User: How does a binder grip a site where greasy side chains lie among acidic and basic ones? My target is the YCII-related domain-containing protein from Hahella, and I have a 93-residue minibinder.

Target sequence: MQYMLLIHHDKSWPDSSVDMEAIFDQHRKLQQLSKSRGHFVAGDRLQGIETATTVRKQNTELVVTDGPFAESKEVFVGYYLMDCENLDEALEYARMIPVPENGGVEVRPVHYSVPRG

Starting binder: SLDDMTAEEVLRRMESFLEKLRELEDGDRFMIRASKMVLLNYAGRLKKASSTEEERRLVREFEAAVDAAETIRELREALEALLRRYRAAYGES

This is the structural model for those sequences.
Amino acid sequence: MQYMLLIHHDKSWPDSSVDMEAIFDQHRKLQQLSKSRGHFVAGDRLQGIETATTVRKQNTELVVTDGPFAESKEVFVGYYLMDCENLDEALEYARMIPVPENGGVEVRPVHYSVPRG
Amino acid sequence: SLDDMTAEEVLRRMESFLEKLRELEDGDRFMIRASKMVLLNYAGRLKKASSTEEERRLVREFEAAVDAAETIRELREALEALLRRYRAAYGES
Repeated sequence: MQYMLLIHHDKSWPDSSVDMEAIFDQHRKLQQLSKSRGHFVAGDRLQGIETATTVRKQNTELVVTDGPFAESKEVFVGYYLMDCENLDEALEYARMIPVPENGGVEVRPVHYSVPRG
Repeated sequence: SLDDMTAEEVLRRMESFLEKLRELEDGDRFMIRASKMVLLNYAGRLKKASSTEEERRLVREFEAAVDAAETIRELREALEALLRRYRAAYGES
């Protein structure tokens, strides 16, 4: 079954104290392990929320605004898609993802996929 | 503390990271973007630790080169140029 690992960080992260190279190394290890087991499907890191544009429906109309959909302290920063036997395997990968204090990884099973174009 | 790194400490970390760049595939877009994040983070630390405008200008030129890079080779070349030029300017101050 495929699982989305949805990565969220505190909006203020990273700050100048963060060891970005250590984070780089942890993601590299996760990708190597999951690929060696045939579980890795995809993963992307998004650009910062300052590059976001949101299309939303308000009063029956579509409105385009600058910025992310939600104004929240935690922001969606990236994801992994893993094809695992069960939730426990997906959670093992989720625990390997480095996250700051108040960050987290939401693990959700995929309901269905749209075929690639 | 990583917040209070000296220029020399940052430069040594960047030199070590250059070796990791040598191990990456040139077309690995995920690792290209991840490497940009690491390099821009170090650039910010180096700019904060810089004591002359020449040093800060070199870092800004590096930041622009990192932003423009599309390959690991380009990132590696930008980093090599910064390390050479910054150390030359740093040794004069």

Model: It has to cover the nonpolar surface while accommodating the charges around it. Here the binder's second helix lies across target Met20 and Phe24 and reaches the strands bearing Arg45 and Tyr80, while its first helix meets target Glu21, Asp25 and Arg28. All structures and effects on binding discussed here are computed, so they are plausible guesses rather than measurements.

User: Should the binder edit N41Q be avoided?

Model: No, it is predicted to boost binding. In helix 2, Asn41 only rests against target Met20. Gln41 keeps that contact and hydrogen bonds to the backbone of target Val18 and Met20, probably because its extra methylene brings the amide within reach. A few contacts elsewhere disappear, including binder Arg45's bond to the same Val18. The edit is kept.

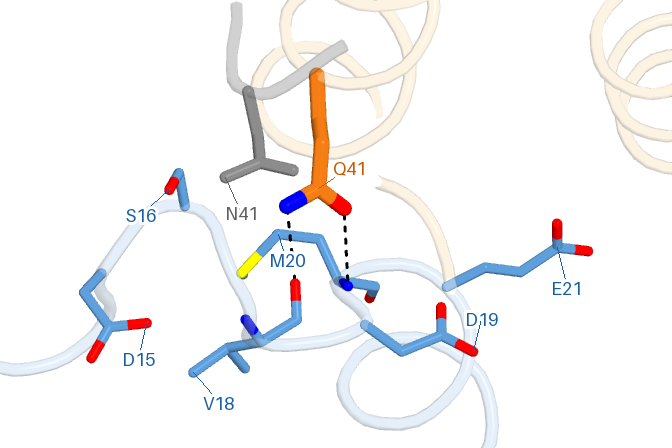
N41Q near target Val18 and Met20, with the old side chain gray, the new one orange and target residues blue. Each close-up shows one of several predicted models, with close polar atoms joined by dashes; the description keeps to bonds found in a majority of the models.

User: What happens to binding in the F30W+Q41E variant?

Model: It is expected to go down. In helix 2, Trp30 adds contacts with target Gln31 and Arg45 and a hydrogen bond to Tyr80, but Glu41 loses the bond to target Val18. Glutamate lacks glutamine's hydrogen bond donor, which may matter, although this trial cannot separate the edits.

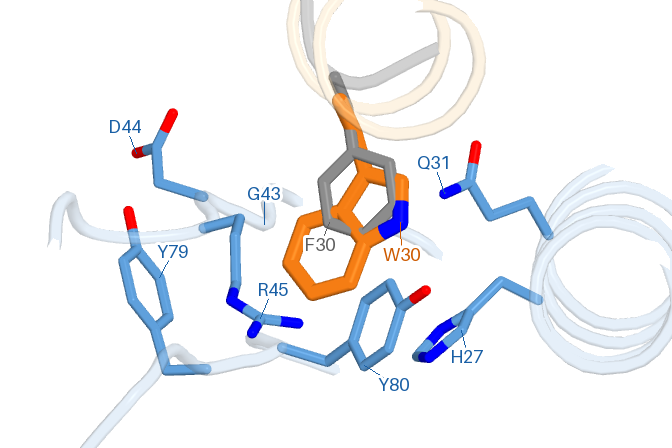
F30W among target His27, Gln31, Arg45 and Tyr80.

User: Does F17Y+K20I bind more tightly than the best design so far?

Model: No, predicted binding is far weaker, and the binder cannot be placed reliably. In helix 1, Phe17 had lain against target Glu21 and Phe24, while Lys20 paired with target Glu21 and Asp25. Isoleucine cannot form those salt bridges, and tyrosine's hydroxyl may fit poorly.

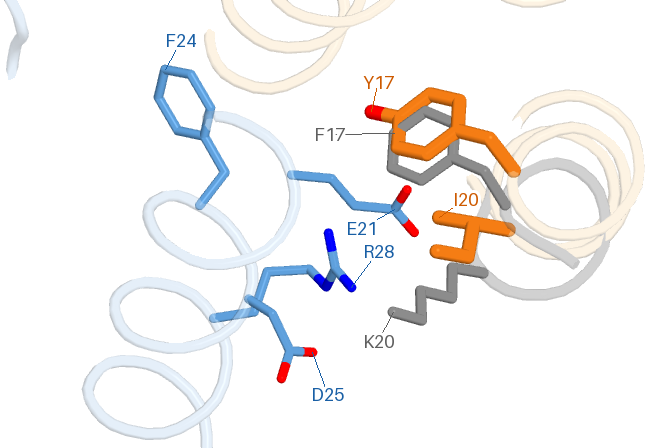
F17Y+K20I with target Glu21, Phe24 and Asp25.

User: Is binding worse or better with S35D+V38R?

Model: Much worse in the prediction, with no dependable binding pose. In helix 2, Val38 had nestled among target Met20, Glu21 and Phe24, and Ser35 grazed that same Phe24. Two charges, one on a bulky side chain, probably suit this largely nonpolar patch badly.

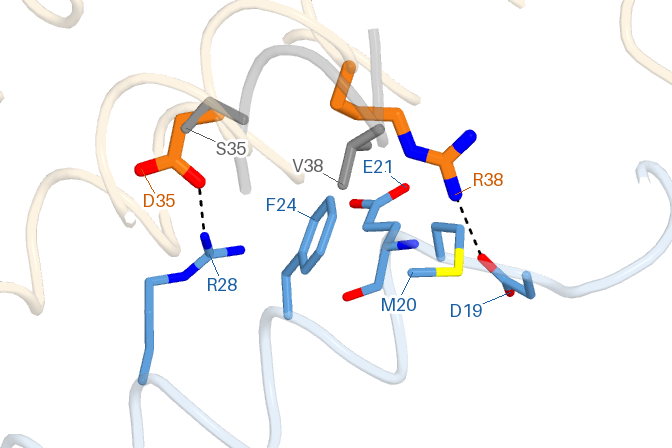
S35D+V38R with target Met20, Glu21 and Phe24.

User: Say whether A34L+Y42R hurts or helps.

Model: It is predicted to help. In helix 2, Ala34 hardly reached target Phe24, whereas Leu34 presses against target Phe24, His27 and Arg45, plausibly filling spare room. Binder Arg42 trades a hydrogen bond to target Glu21 for salt bridges with Asp19 and Glu21. Either edit could contribute, and both are carried forward.

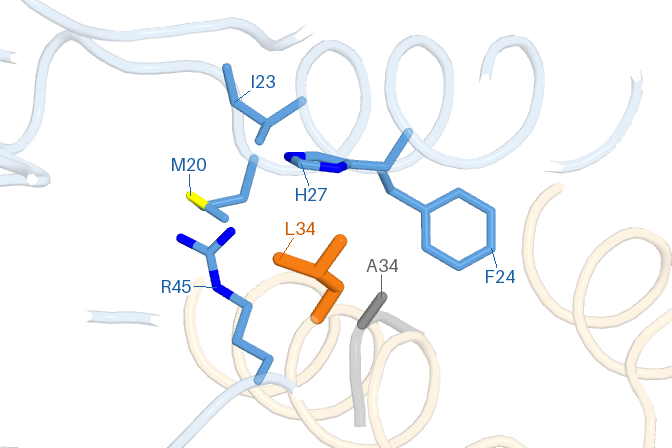
A34L beside target Phe24, His27 and Arg45.

User: Predict the consequence of R42H for target engagement.

Model: Little change is expected. Binder His42 replaces the two salt bridges with a hydrogen bond to target Glu21. Those bridges may bring little net benefit, as is common when water competes for the charges. Arg42 stays.

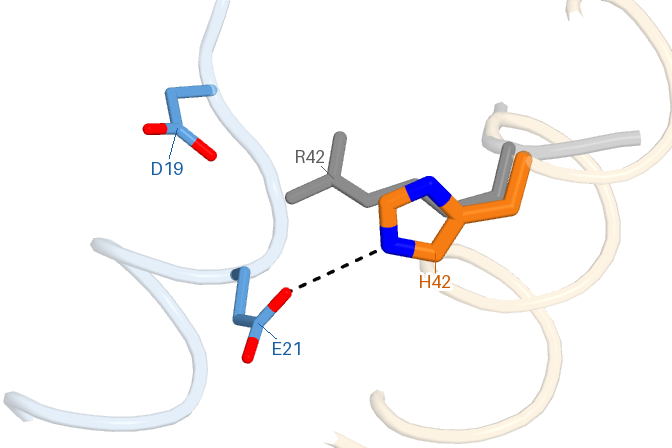
R42H near target Asp19 and Glu21.

User: Should L2N+F30L be avoided?

Model: Yes, predicted binding drops. Binder Phe30 had touched target Ile7, His27, Gly43, Asp44, Arg45 and Tyr80, and the smaller leucine retains only the last two, suggesting an underfilled hollow. Near the binder's N-terminus, Asn2 also loses leucine's contact with target Asp19, so the blame may be shared.

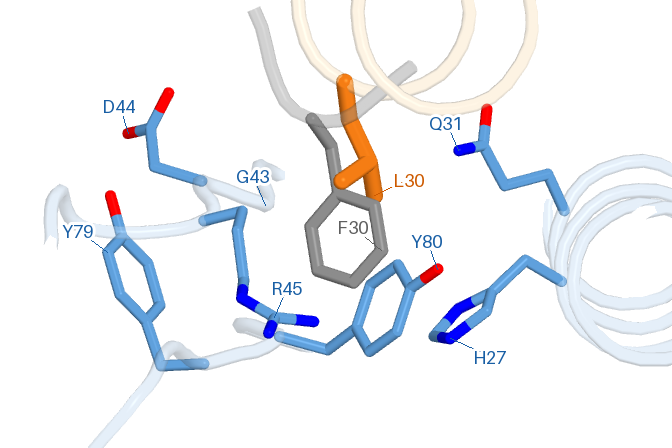
F30L among target His27, Asp44, Arg45 and Tyr80.

User: What happens to binding with F30K alone?

Model: It is predicted to fall. Binder Lys30 still reaches target His27, Gly43, Asp44 and Tyr80, but loses Ile7 and Arg45. A flexible, charged chain seems a poor substitute for the phenyl ring, even with a new salt bridge between binder Asp28 and target Lys35.

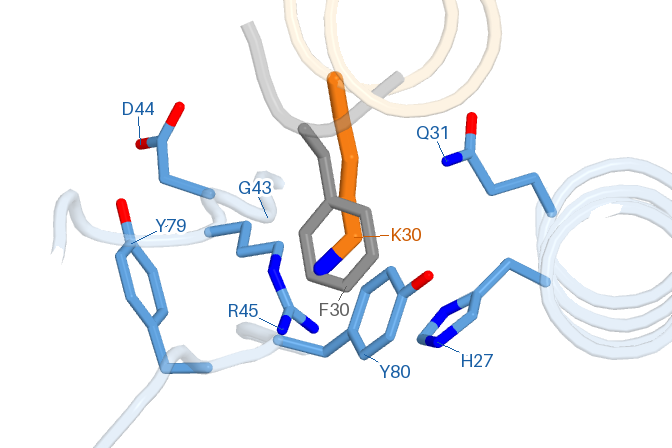
F30K among target His27, Gly43, Asp44 and Tyr80.

User: Does K20E+S35P bind more tightly than the best design so far?

Model: No, modelled binding is far weaker, and no trustworthy pose emerges. Binder Glu20 would face the acidic target Glu21 and Asp25 that lysine had paired with. Replacing binder Ser35, which only brushes target Phe24, with proline could distort helix 2. Either might be enough.

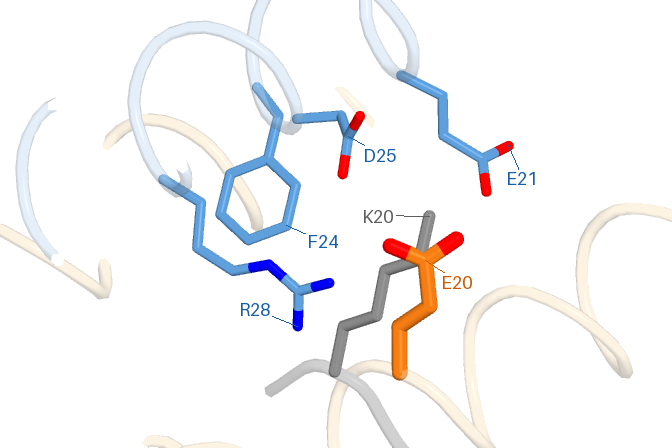
K20E with target Glu21, Phe24 and Asp25.

User: Is binding worse or better with L2V+D28F?

Model: Far worse, by prediction. Both edits sit in binder loops. Val2 loses the contact with target Asp19, while Phe28 settles against target Gln31 and Phe40, where aspartate had skimmed Gln31 and Lys35. Binder Val38 also loses target Phe24, and binder Arg42 its bridge to Asp19. These shifts do not clearly explain so large a drop.

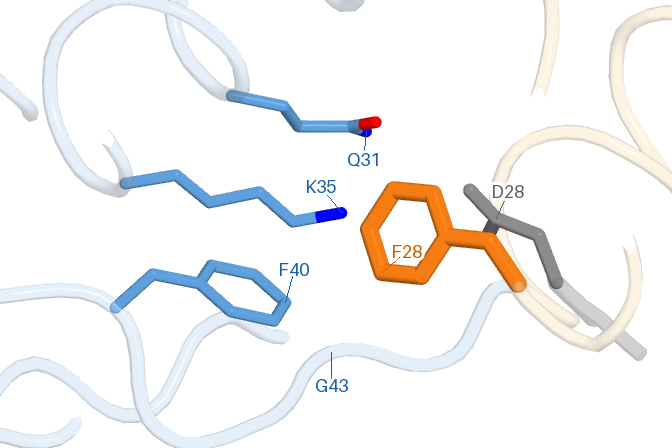
D28F near target Gln31, Lys35 and Phe40.

User: Does L24H+R42E hurt or help?

Model: Neither, as modelled. At binder loop position 24, histidine touches target Arg28 where leucine touched Phe24, and binder Glu42 has no lasting contact. Tolerating this charge reversal again suggests that Arg42's salt bridges matter little. Neither edit is kept.

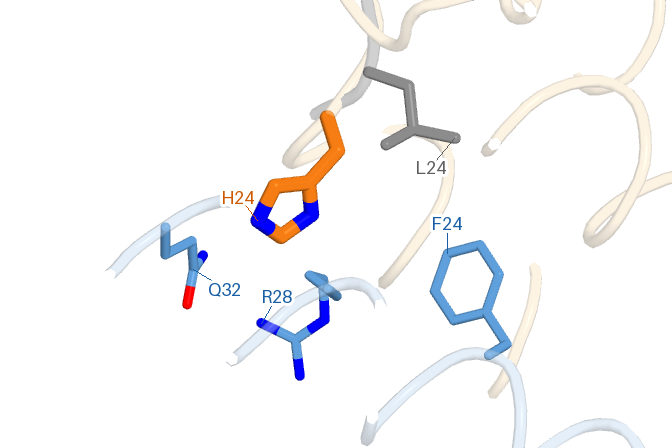
L24H near target Phe24 and Arg28.

User: Predict the consequence of L2F+K20R for engagement.

Model: Weaker engagement is expected. Binder Arg20 preserves the bridges to target Glu21 and Asp25, but binder Phe2 gives up target Asp19 and merely grazes Ser16. Binder Val38 also loses target Phe24. The cost may come from arginine's larger head group, the loop edit or both.

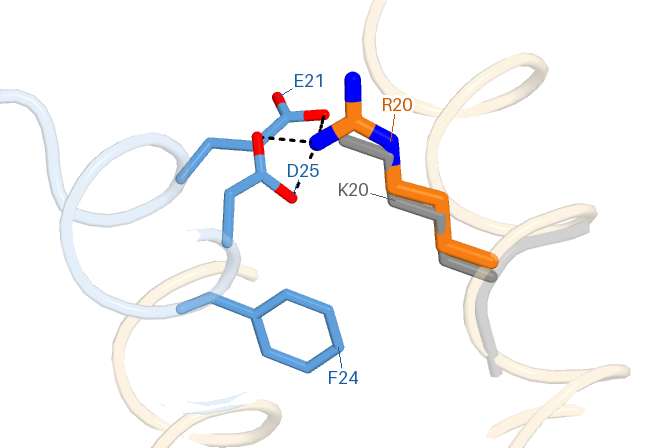
K20R beside target Glu21, Phe24 and Asp25.

User: Should M31F+R33P be avoided?

Model: Not necessarily; it is predicted to be neutral. In helix 2, Phe31 keeps methionine's contacts with target Phe24, Arg28 and Gln31 and adds His27, while Pro33 nearly loses touch with target Arg45. A gain may offset a loss, or both may be minor. The pair is not carried forward.

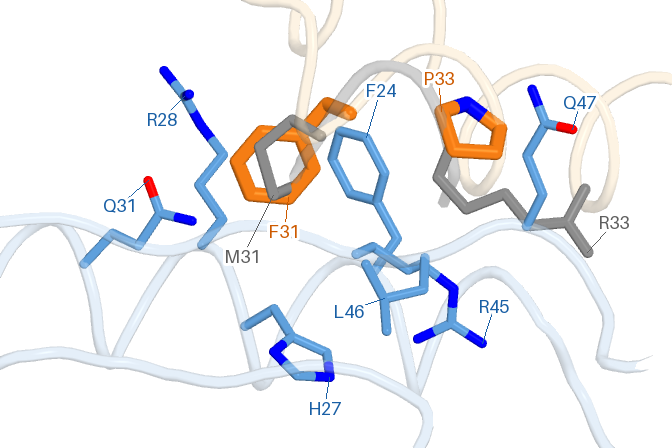
M31F+R33P with target Phe24, His27, Arg28 and Arg45.

User: What happens to binding in the R42Y+A81E variant?

Model: It is predicted to go up. Binder Tyr42 returns, exchanging arginine's salt bridges for a hydrogen bond to target Glu21. Position 81, in helix 4, has no stable target contact before or after. The contacts do not reveal which edit brings the gain, and both are kept.

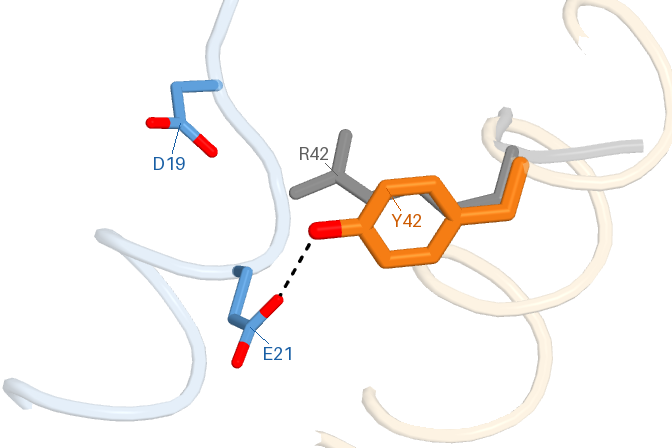
R42Y near target Asp19 and Glu21.

User: Does E25P+M37E bind more tightly than the best design so far?

Model: No, computed binding is weaker. In helix 2, Met37 had lain against target Trp13, Pro14 and Met20. Glu37 keeps only Met20 and gains a salt bridge to target Arg45, perhaps a poor trade for nonpolar packing. In the binder's loop, Pro25 just brushes target Lys35, where glutamate had no regular partner.

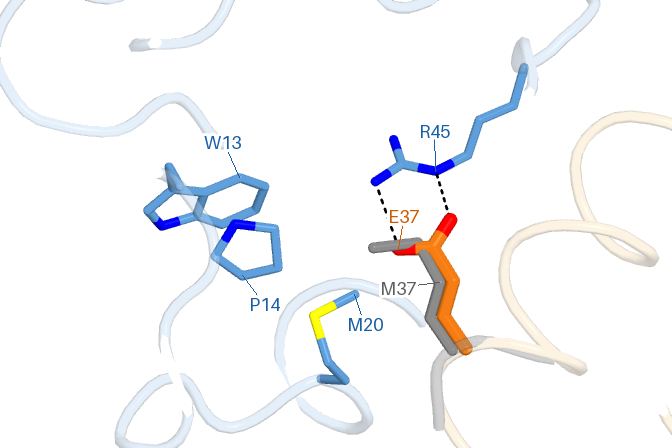
M37E among target Trp13, Pro14, Met20 and Arg45.

User: Is binding worse or better with E23D+Y42F?

Model: Worse, in the prediction. In helix 1, the shorter Asp23 still pairs with target Arg28, but binder Phe42 lacks the hydroxyl that bonded to target Glu21. That loss or altered bridge geometry could be responsible. New bridges from binder Arg13 to target Asp19 and Glu21 apparently do not compensate.

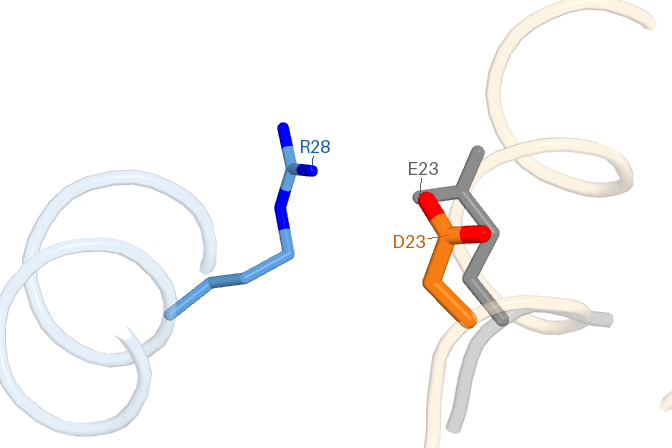
E23D beside target Arg28.

User: Say whether R29K+Y42L hurts or helps.

Model: It is expected to hurt. In helix 2, Lys29 loses arginine's salt bridge to target Asp44, and Leu42 loses the bond to target Glu21. Binder Arg13 again gains bridges, but packing on target Ile7 and Arg45 thins, suggesting that the helix sits less snugly.

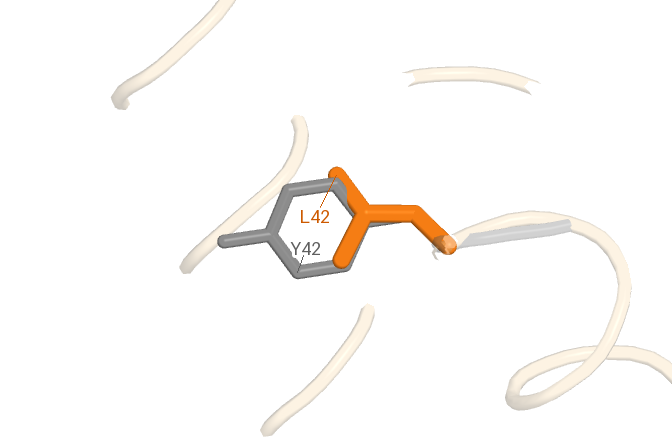
Y42L, with the old binder laid onto the new pose and no target residue near enough to draw.

User: Predict the consequence of E25P alone.

Model: Engagement is predicted to stay about the same. Neither glutamate nor proline at this binder loop position holds a target contact, and Glu25 stays. This points to M37E as the likelier cause of the drop with E25P+M37E.

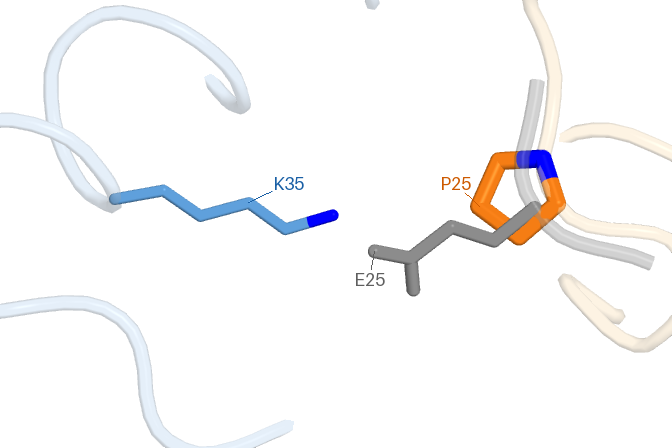
E25P with target Lys35.

User: Which design is best overall?

Model: The one carrying A34L+N41Q+A81E, with position 42 back at its original tyrosine. It is predicted to bind far better than the start, and its interface is modelled with confidence.

Its sequence: SLDDMTAEEVLRRMESFLEKLRELEDGDRFMIRLSKMVLLQYAGRLKKASSTEEERRLVREFEAAVDAAETIRELREALEELLRRYRAAYGES

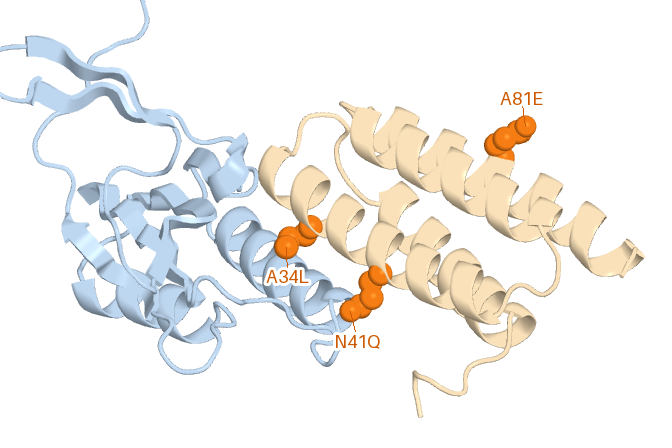
The whole final complex, with the target pale blue, the binder pale orange and side chains that differ from the start as orange spheres.

User: What does this target want from a binder?

Model: The predictions favor a nonpolar face on helix 2. Binder Phe30 fits between target His27 and Tyr80, binder Met31, Leu34 and Val38 surround target Phe24, and binder Met37 covers target Trp13, Pro14 and Met20. The binder's Phe17 and Leu24 complete the cover over Phe24.

Around that face, they favor polar groups with suitable reach: Gln41 for the target backbone at Val18 and Met20, Tyr42 for target Glu21, Lys20 for target Glu21 and Asp25, Glu23 for target Arg28, and Arg29 for target Asp44.

They disfavor charge in the nonpolar face, most clearly at binder position 30 and probably at 37 and 38. Variants that remove the positive charge at 20, put aspartate or proline at 35, or combine L2V+D28F fare especially badly, although paired edits leave the individual causes uncertain. An added salt bridge is no assurance of better predicted binding.